The target is a DUF6296 family protein from Streptomycetaceae.

Target sequence: MTISPGSAYALRLRDAVGTVRPAVVTASTRTGPAGHRVFADSDGALQVEIACTGEHRILRSARGLRIISAACLS

Starting minibinder: SEEEQRRFRKFARKLERKARKLEKKMKGKSPEEQEKLIKDFGKELGKMLKQAKGINKRMARKAATFYFEWIVAENPGVKEELNKNFFDKILSQ

The predicted pose of the binder on its target:
């Protein structure tokens, strides 16, 4: 039996002025600096490393976005 | 599978585009007009889910529900019955 990390996450993001935006990110083939899979949006402008435990770190984003919440869609 | 992932990614992009389009369309509308637009959005998402092929249906449903609930939460003047129960009813059809 294999416990797989989620293949997609729904994110709620807050920008520098407090606006909340939704995003869905999907697994890529890349691994981040902490050894976890990198997830990206359709444009690749948002890239997030997400551990199977749910811990997350933004690797690339516009305008200092913060993740408010992340929910596994798998 | 890689093909299933690719199709899901495409489906999610479409969800995002439709949600952003709806947000723009709802600006300046009355609560009654917004309610109609949100109902139509829910029906459109249900249609997308029925027409989706080769993707994990549970994941697709969760993604669609996420966007529907986000739209409702961002428009608090709309009636409470436009919620997860309304969307679940559409999806049961």
């Amino acid at each position: 039996m294999t416990i797989s990390p989620g293949s997609a996450y729904a994110l709620r993001l807050r920008d520098a002025v407090g606006t909340v935006r939704p995003a869905v990110v999907t697994a890529s083939t890349r691994t981040g600096p902490a050894g976890h899979r990198v997830f990206a949006d359709s444009d690749g402008a948002l890239q997030v490393e997400i551990a199977c435990t749910g811990e997350h770190r933004i690797l690339r984003s516009a305008r200092g976005l913060r993740i408010i919440s992340a929910a596994c869609l798998s | 599978s890689e093909e299933e992932q690719r199709r899901f990614r495409k489906f999610a992009r479409k969800l995002e585009r439709k949600a952003r389009k709806l947000e723009k369309k709802m600006k300046g509308k009355s609560p009654e007009e917004q309610e109609k637009l949100i109902k139509d959005f829910g029906k459109e998402l249900g249609k997308m889910l029925k027409q989706a092929k080769g993707i994990n249906k549970r994941m697709a449903r969760k993604a669609a529900t996420f966007y529907f609930e986000w739209i409702v939460a961002e428009n608090p003047g709309v009636k409470e019955e436009l919620n997860k129960n309304f969307f679940d009813k559409i999806l049961s059809q």

All structures and binding effects described here are computed predictions, not measurements.

Following Arg13→Tyr, Lys62→Trp and Phe66→Leu in the binder, the predicted complex is far less stable than with the starting design, our first reference. Tyr13 still meets target Ser42, and Trp62 adds target Ala71. Leu66 keeps target Ala10 and Pro22 but loses Arg12 and Val24. The missing ring may be responsible, although no substitution is isolated.

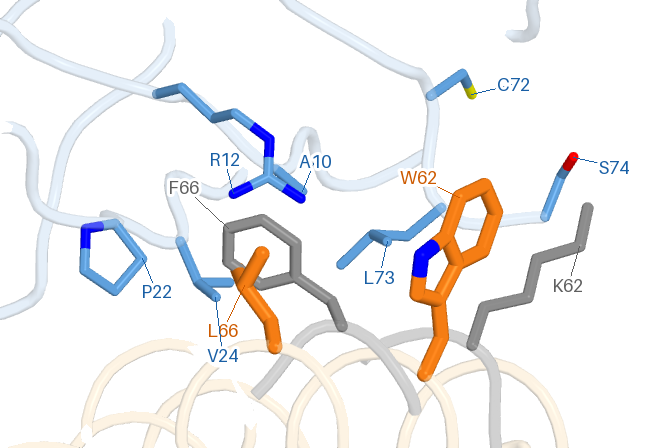
Phe66→Leu and Lys62→Trp, with old side chains gray, new ones orange, and target residues, including Ala10, Pro22 and Leu73, blue. These views use one predicted model apiece and draw its polar contacts as dashes; some don't hold up in repeat predictions, and the text doesn't count them.

The Glu16→Val candidate seemingly has lower predicted affinity than the reference. Glu16 has no stable partner, whereas valine lies against target Pro22, Ala23 and Val24. Binder Phe66, however, trades target Pro22 and Val24 for Ala71, which may offset the gain.

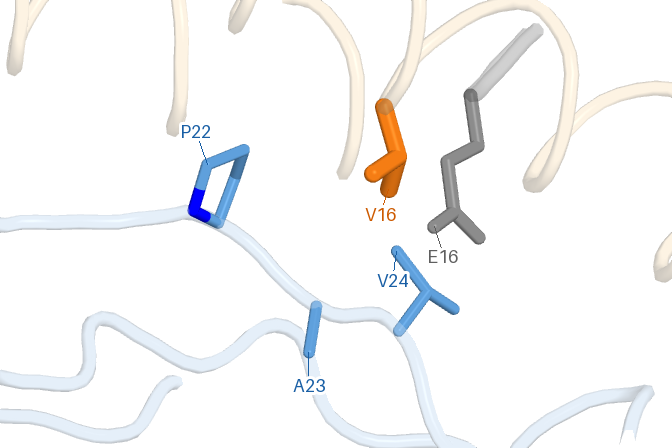
Glu16→Val beside target Pro22, Ala23 and Val24.

The candidate with Tyr67→Met and Trp70→Leu gains predicted affinity and becomes the reference. Both third-helix positions keep target Pro22; Met67 releases target Val24, and Leu70 exchanges target Arg21 for Arg12. Binder Glu16 now hydrogen-bonds to the target's Val24 backbone, and binder Glu74 reaches target Val20. Slimmer side chains may let the helices settle better against the target's strands.

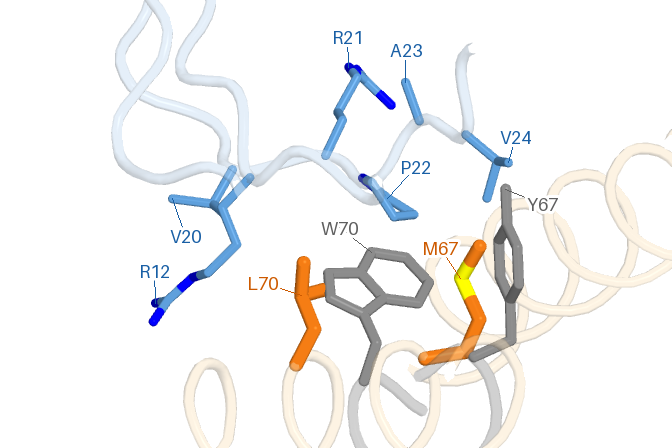
Tyr67→Met and Trp70→Leu near target Arg12, Arg21, Pro22 and Val24.

Arg13→His, in the first helix, matches the reference in predicted binding and is not kept. A glancing contact with target Ser42 becomes a hydrogen bond, apparently worth little at this loop.

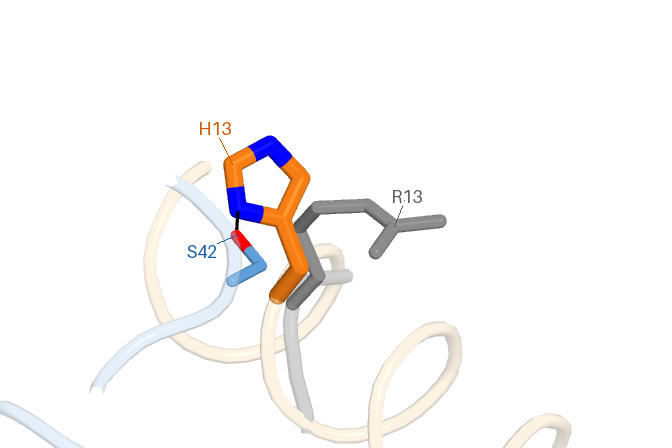
Arg13→His beside target Ser42.

After Arg9→Ser, Met59→His and Phe66→Leu, the modelled interface is plausibly far less stable. On the target, the original side chains cover Thr26, Ser74 and the patch around Ala10, respectively. This candidate cannot be placed reliably, so its contacts offer no explanation.

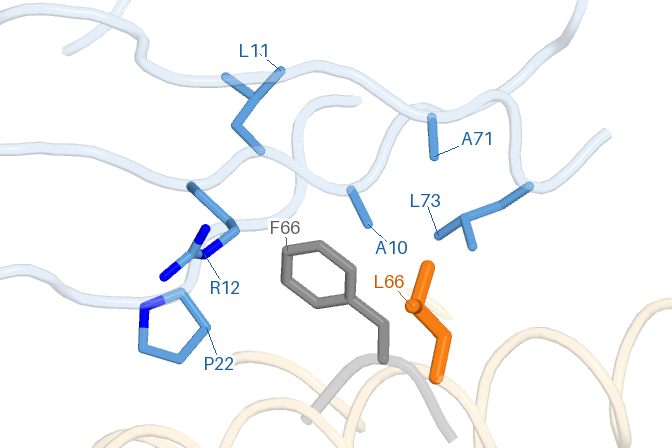
Phe66→Leu with target Ala10, Leu11, Arg12 and Pro22.

The verdict on Phe66→Arg and Glu74→Phe is greatly reduced predicted binding. Position 66 leaves the target's Ala10 patch for Leu73 and the Cys72 backbone, while position 74 moves from target Val20 to Arg12. The binder shifts, and its Phe8 and Ala12 lose target Val24. A charge probably suits that largely nonpolar patch poorly.

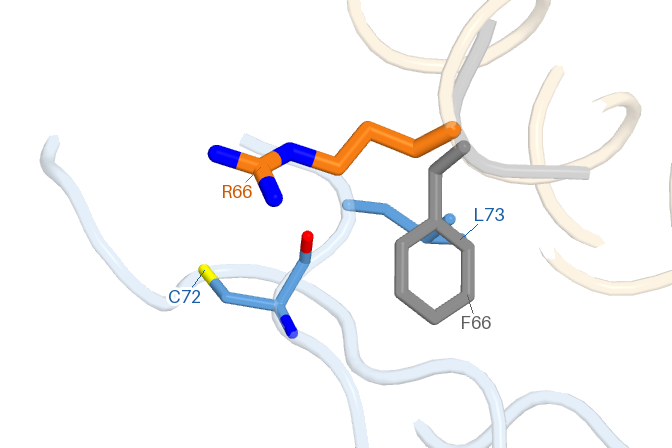
Phe66→Arg near target Cys72 and Leu73, with the old binder laid onto the new pose.

Following Met59→Lys and Leu70→Trp, the computed complex is less stable. Lys59 gives up target Ser74 for Leu73 and a hydrogen bond to Ser7. Trp70 loses target Arg12 and covers Val20, Arg21 and Pro22. This fits a preference for leucine at 70, though the lysine may also contribute.

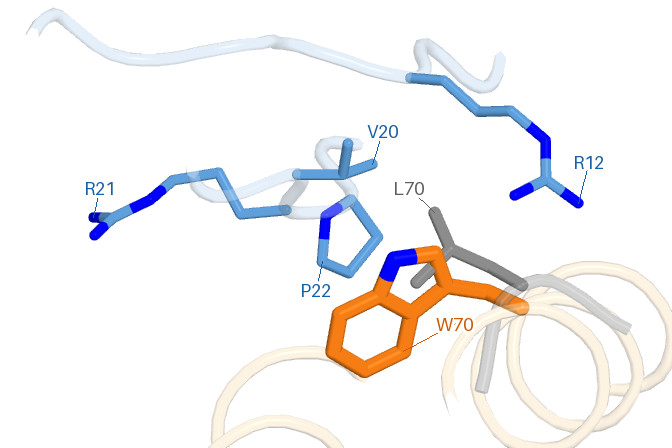
Leu70→Trp among target Arg12, Val20, Arg21 and Pro22.

With Glu16→Tyr, predicted affinity appears lower than the reference's. Glutamate touches target Ala23 and bonds to the Val24 backbone; tyrosine only grazes target Pro22. The ring may be too bulky to sit along this strand.

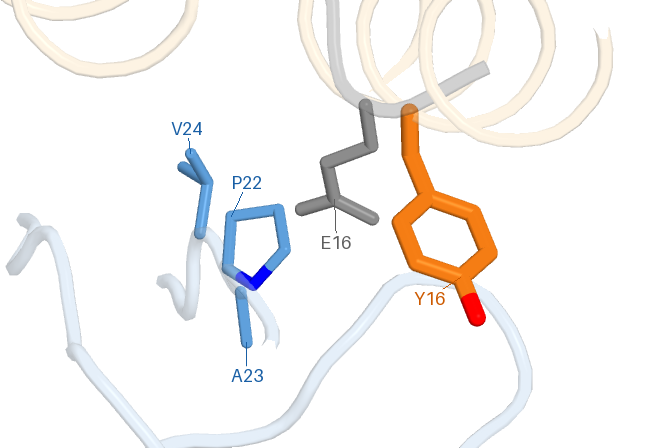
Glu16→Tyr beside target Pro22, Ala23 and Val24.

The candidate with Arg9→Val and Met59→Ile loses a great deal of predicted affinity. Position 9 moves from target Thr26 to Ser42, while Ile59 keeps target Ser74 and adds Ile3 and Leu73. Extra contacts are thus no guarantee. The cost may lie in losing Thr26, or in placing β-branched residues within helices.

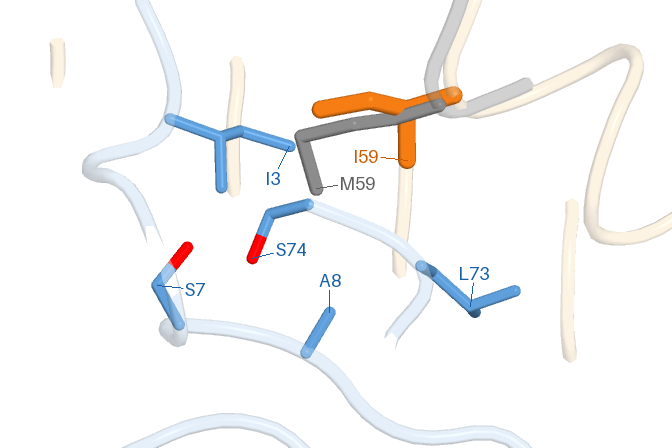
Met59→Ile near target Ile3, Leu73 and Ser74.

Glu16→Val, now alongside Met67 and Leu70, outperforms the reference in predicted binding and is carried forward. Valine keeps target Ala23 but forfeits the backbone hydrogen bond, and binder Phe66 trades target Pro22 for Ala71. The same substitution hurt earlier, so its effect depends on its neighbours. Perhaps it matters that Phe66 no longer has a contact with target Val24 to lose, but the contacts do not settle this.

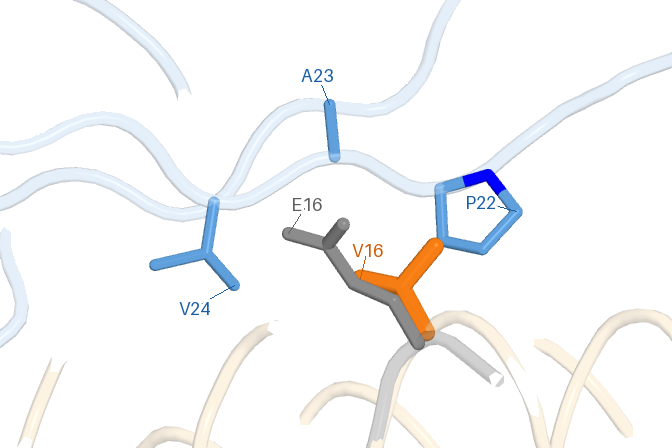
Glu16→Val with target Pro22, Ala23 and Val24.

After Val16→Trp, the modelled interface is plausibly much less stable. Tryptophan rests on target Pro22 instead of Ala23, and a new salt bridge from binder Glu23 to target Arg21 does not compensate. As with tyrosine, a large ring seems to fit poorly here.

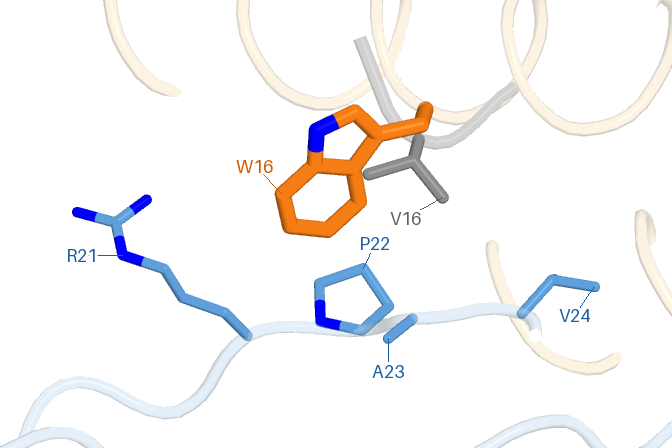
Val16→Trp beside target Arg21, Pro22, Ala23 and Val24.

For Ala73→Ser, in the third helix, the verdict is essentially unchanged predicted binding, and the reference stays. Alanine scarcely reaches target Arg12, while serine hydrogen-bonds to it. Such a bond may merely replace one with water.

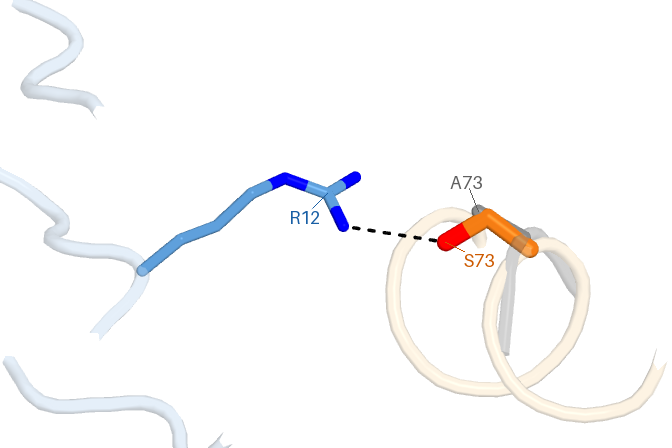
Ala73→Ser beside target Arg12.

Following Arg13→Lys and Lys62→Arg, the predicted complex is about equally stable, and neither is retained. Lys13 leaves target Ser42 for a salt bridge with Asp43. Arg62 keeps target Leu73 and bonds to the Ser74 backbone. Both substitutions preserve a long, positive side chain, which may explain the tolerance.

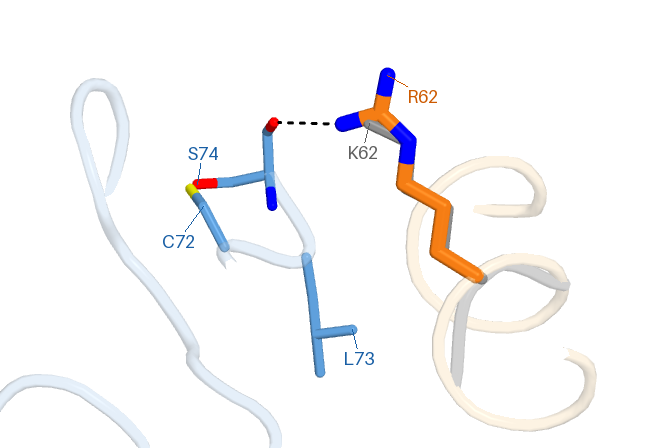
Lys62→Arg near target Cys72, Leu73 and Ser74.

The Ala73→Gly candidate seems to have about the same computed affinity as the reference, which stands. Only a faint contact with target Arg12 disappears, suggesting that the methyl group contributes little.

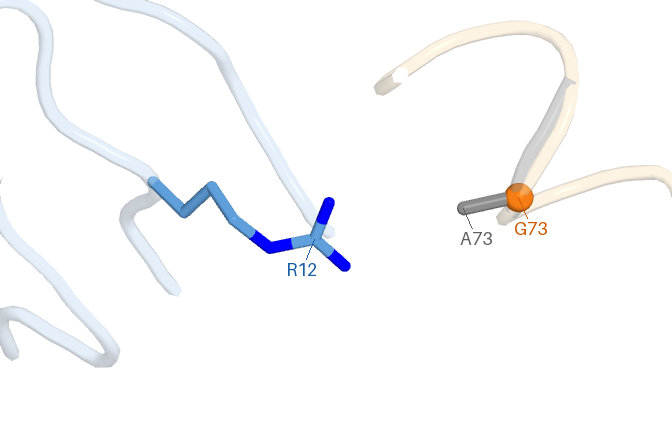
Ala73→Gly beside target Arg12.

With Phe66→Leu and Glu74→Tyr, the binder loses much of its predicted affinity. Tyr74 still meets target Val20. Where Phe66 covers target Ala10, Leu11, Arg12 and Ala71, leucine only brushes Ala10, Ala71 and Leu73, and binder Phe8 loses target Val24. Every candidate lacking Phe66 fares far worse, which implicates the ring, although it is never replaced alone.

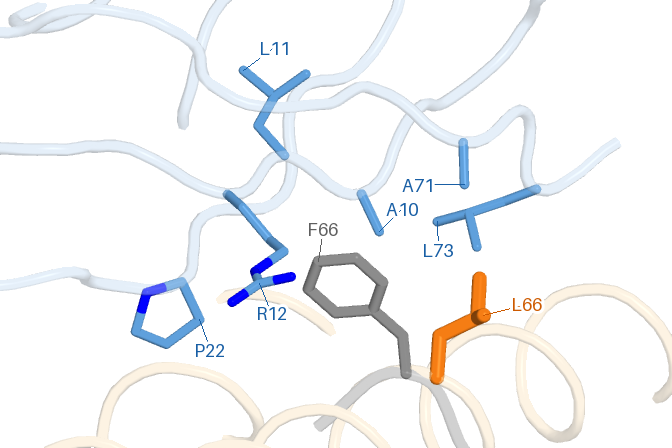
Phe66→Leu among target Ala10, Leu11, Arg12 and Ala71.

The set Gln5→Met, Glu23→Leu and Gln34→Lys outperforms the reference in predicted binding and is kept. In the first helix, Met5 finds target Thr26, where glutamine had no lasting contact. Leu23 lies against target Val20 and Pro22, whereas glutamate only skimmed Val20. Position 34, in the second helix, stays off the interface. Binder Arg9 also gains a hydrogen bond to target Thr26, and binder Val16 reaches target Val24. Broader nonpolar packing is a likely cause, but no single substitution can be credited.

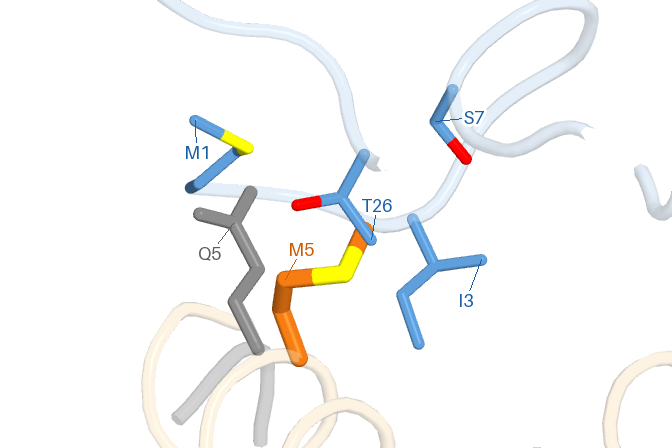
Gln5→Met near target Met1, Ile3, Ser7 and Thr26.

This last candidate is the best overall, with a confidently modelled interface and far better predicted binding than the start. It carries Gln5→Met, Glu16→Val, Glu23→Leu, Gln34→Lys, Tyr67→Met and Trp70→Leu.

Final sequence: SEEEMRRFRKFARKLVRKARKLLKKMKGKSPEEKEKLIKDFGKELGKMLKQAKGINKRMARKAATFMFELIVAENPGVKEELNKNFFDKILSQ

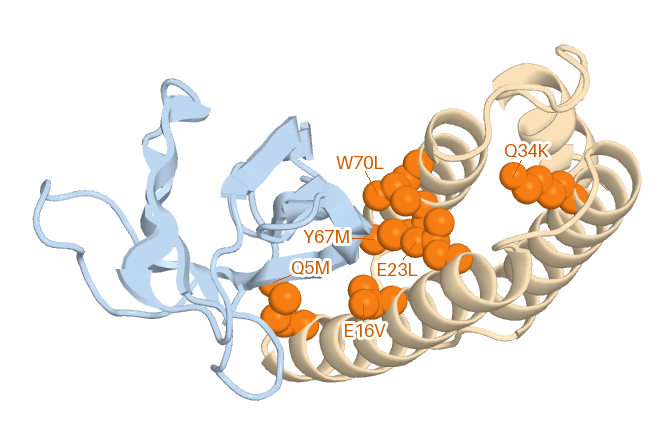
The final complex, with the target pale blue, the binder pale orange, and side chains that differ from the start as orange spheres.

The predictions favor a binder whose first and third helices lay mostly nonpolar side chains across the target's strands. Phenylalanine at 66 appears central, covering target Ala10 through Arg12 and Ala71. The target strand from Val20 to Val24 is best served by aliphatic partners: Ala12, Leu23, Met67, Leu70 and, with the latter two present, Val16. Binder Met5, Phe8 and Arg9 gather around target Thr26, binder Met59 and Lys62 meet the target's terminal Ser74 and Leu73, and binder Glu74 forms salt bridges with target Arg12 and Arg14.

The predictions argue against large rings at binder position 16 and, on evidence from combined substitutions only, against tryptophan at 70, short side chains at 9, and replacing Met59, Phe66 or Glu74. Extra polar bonds from positions 13, 62 and 73 bring no clear predicted gain.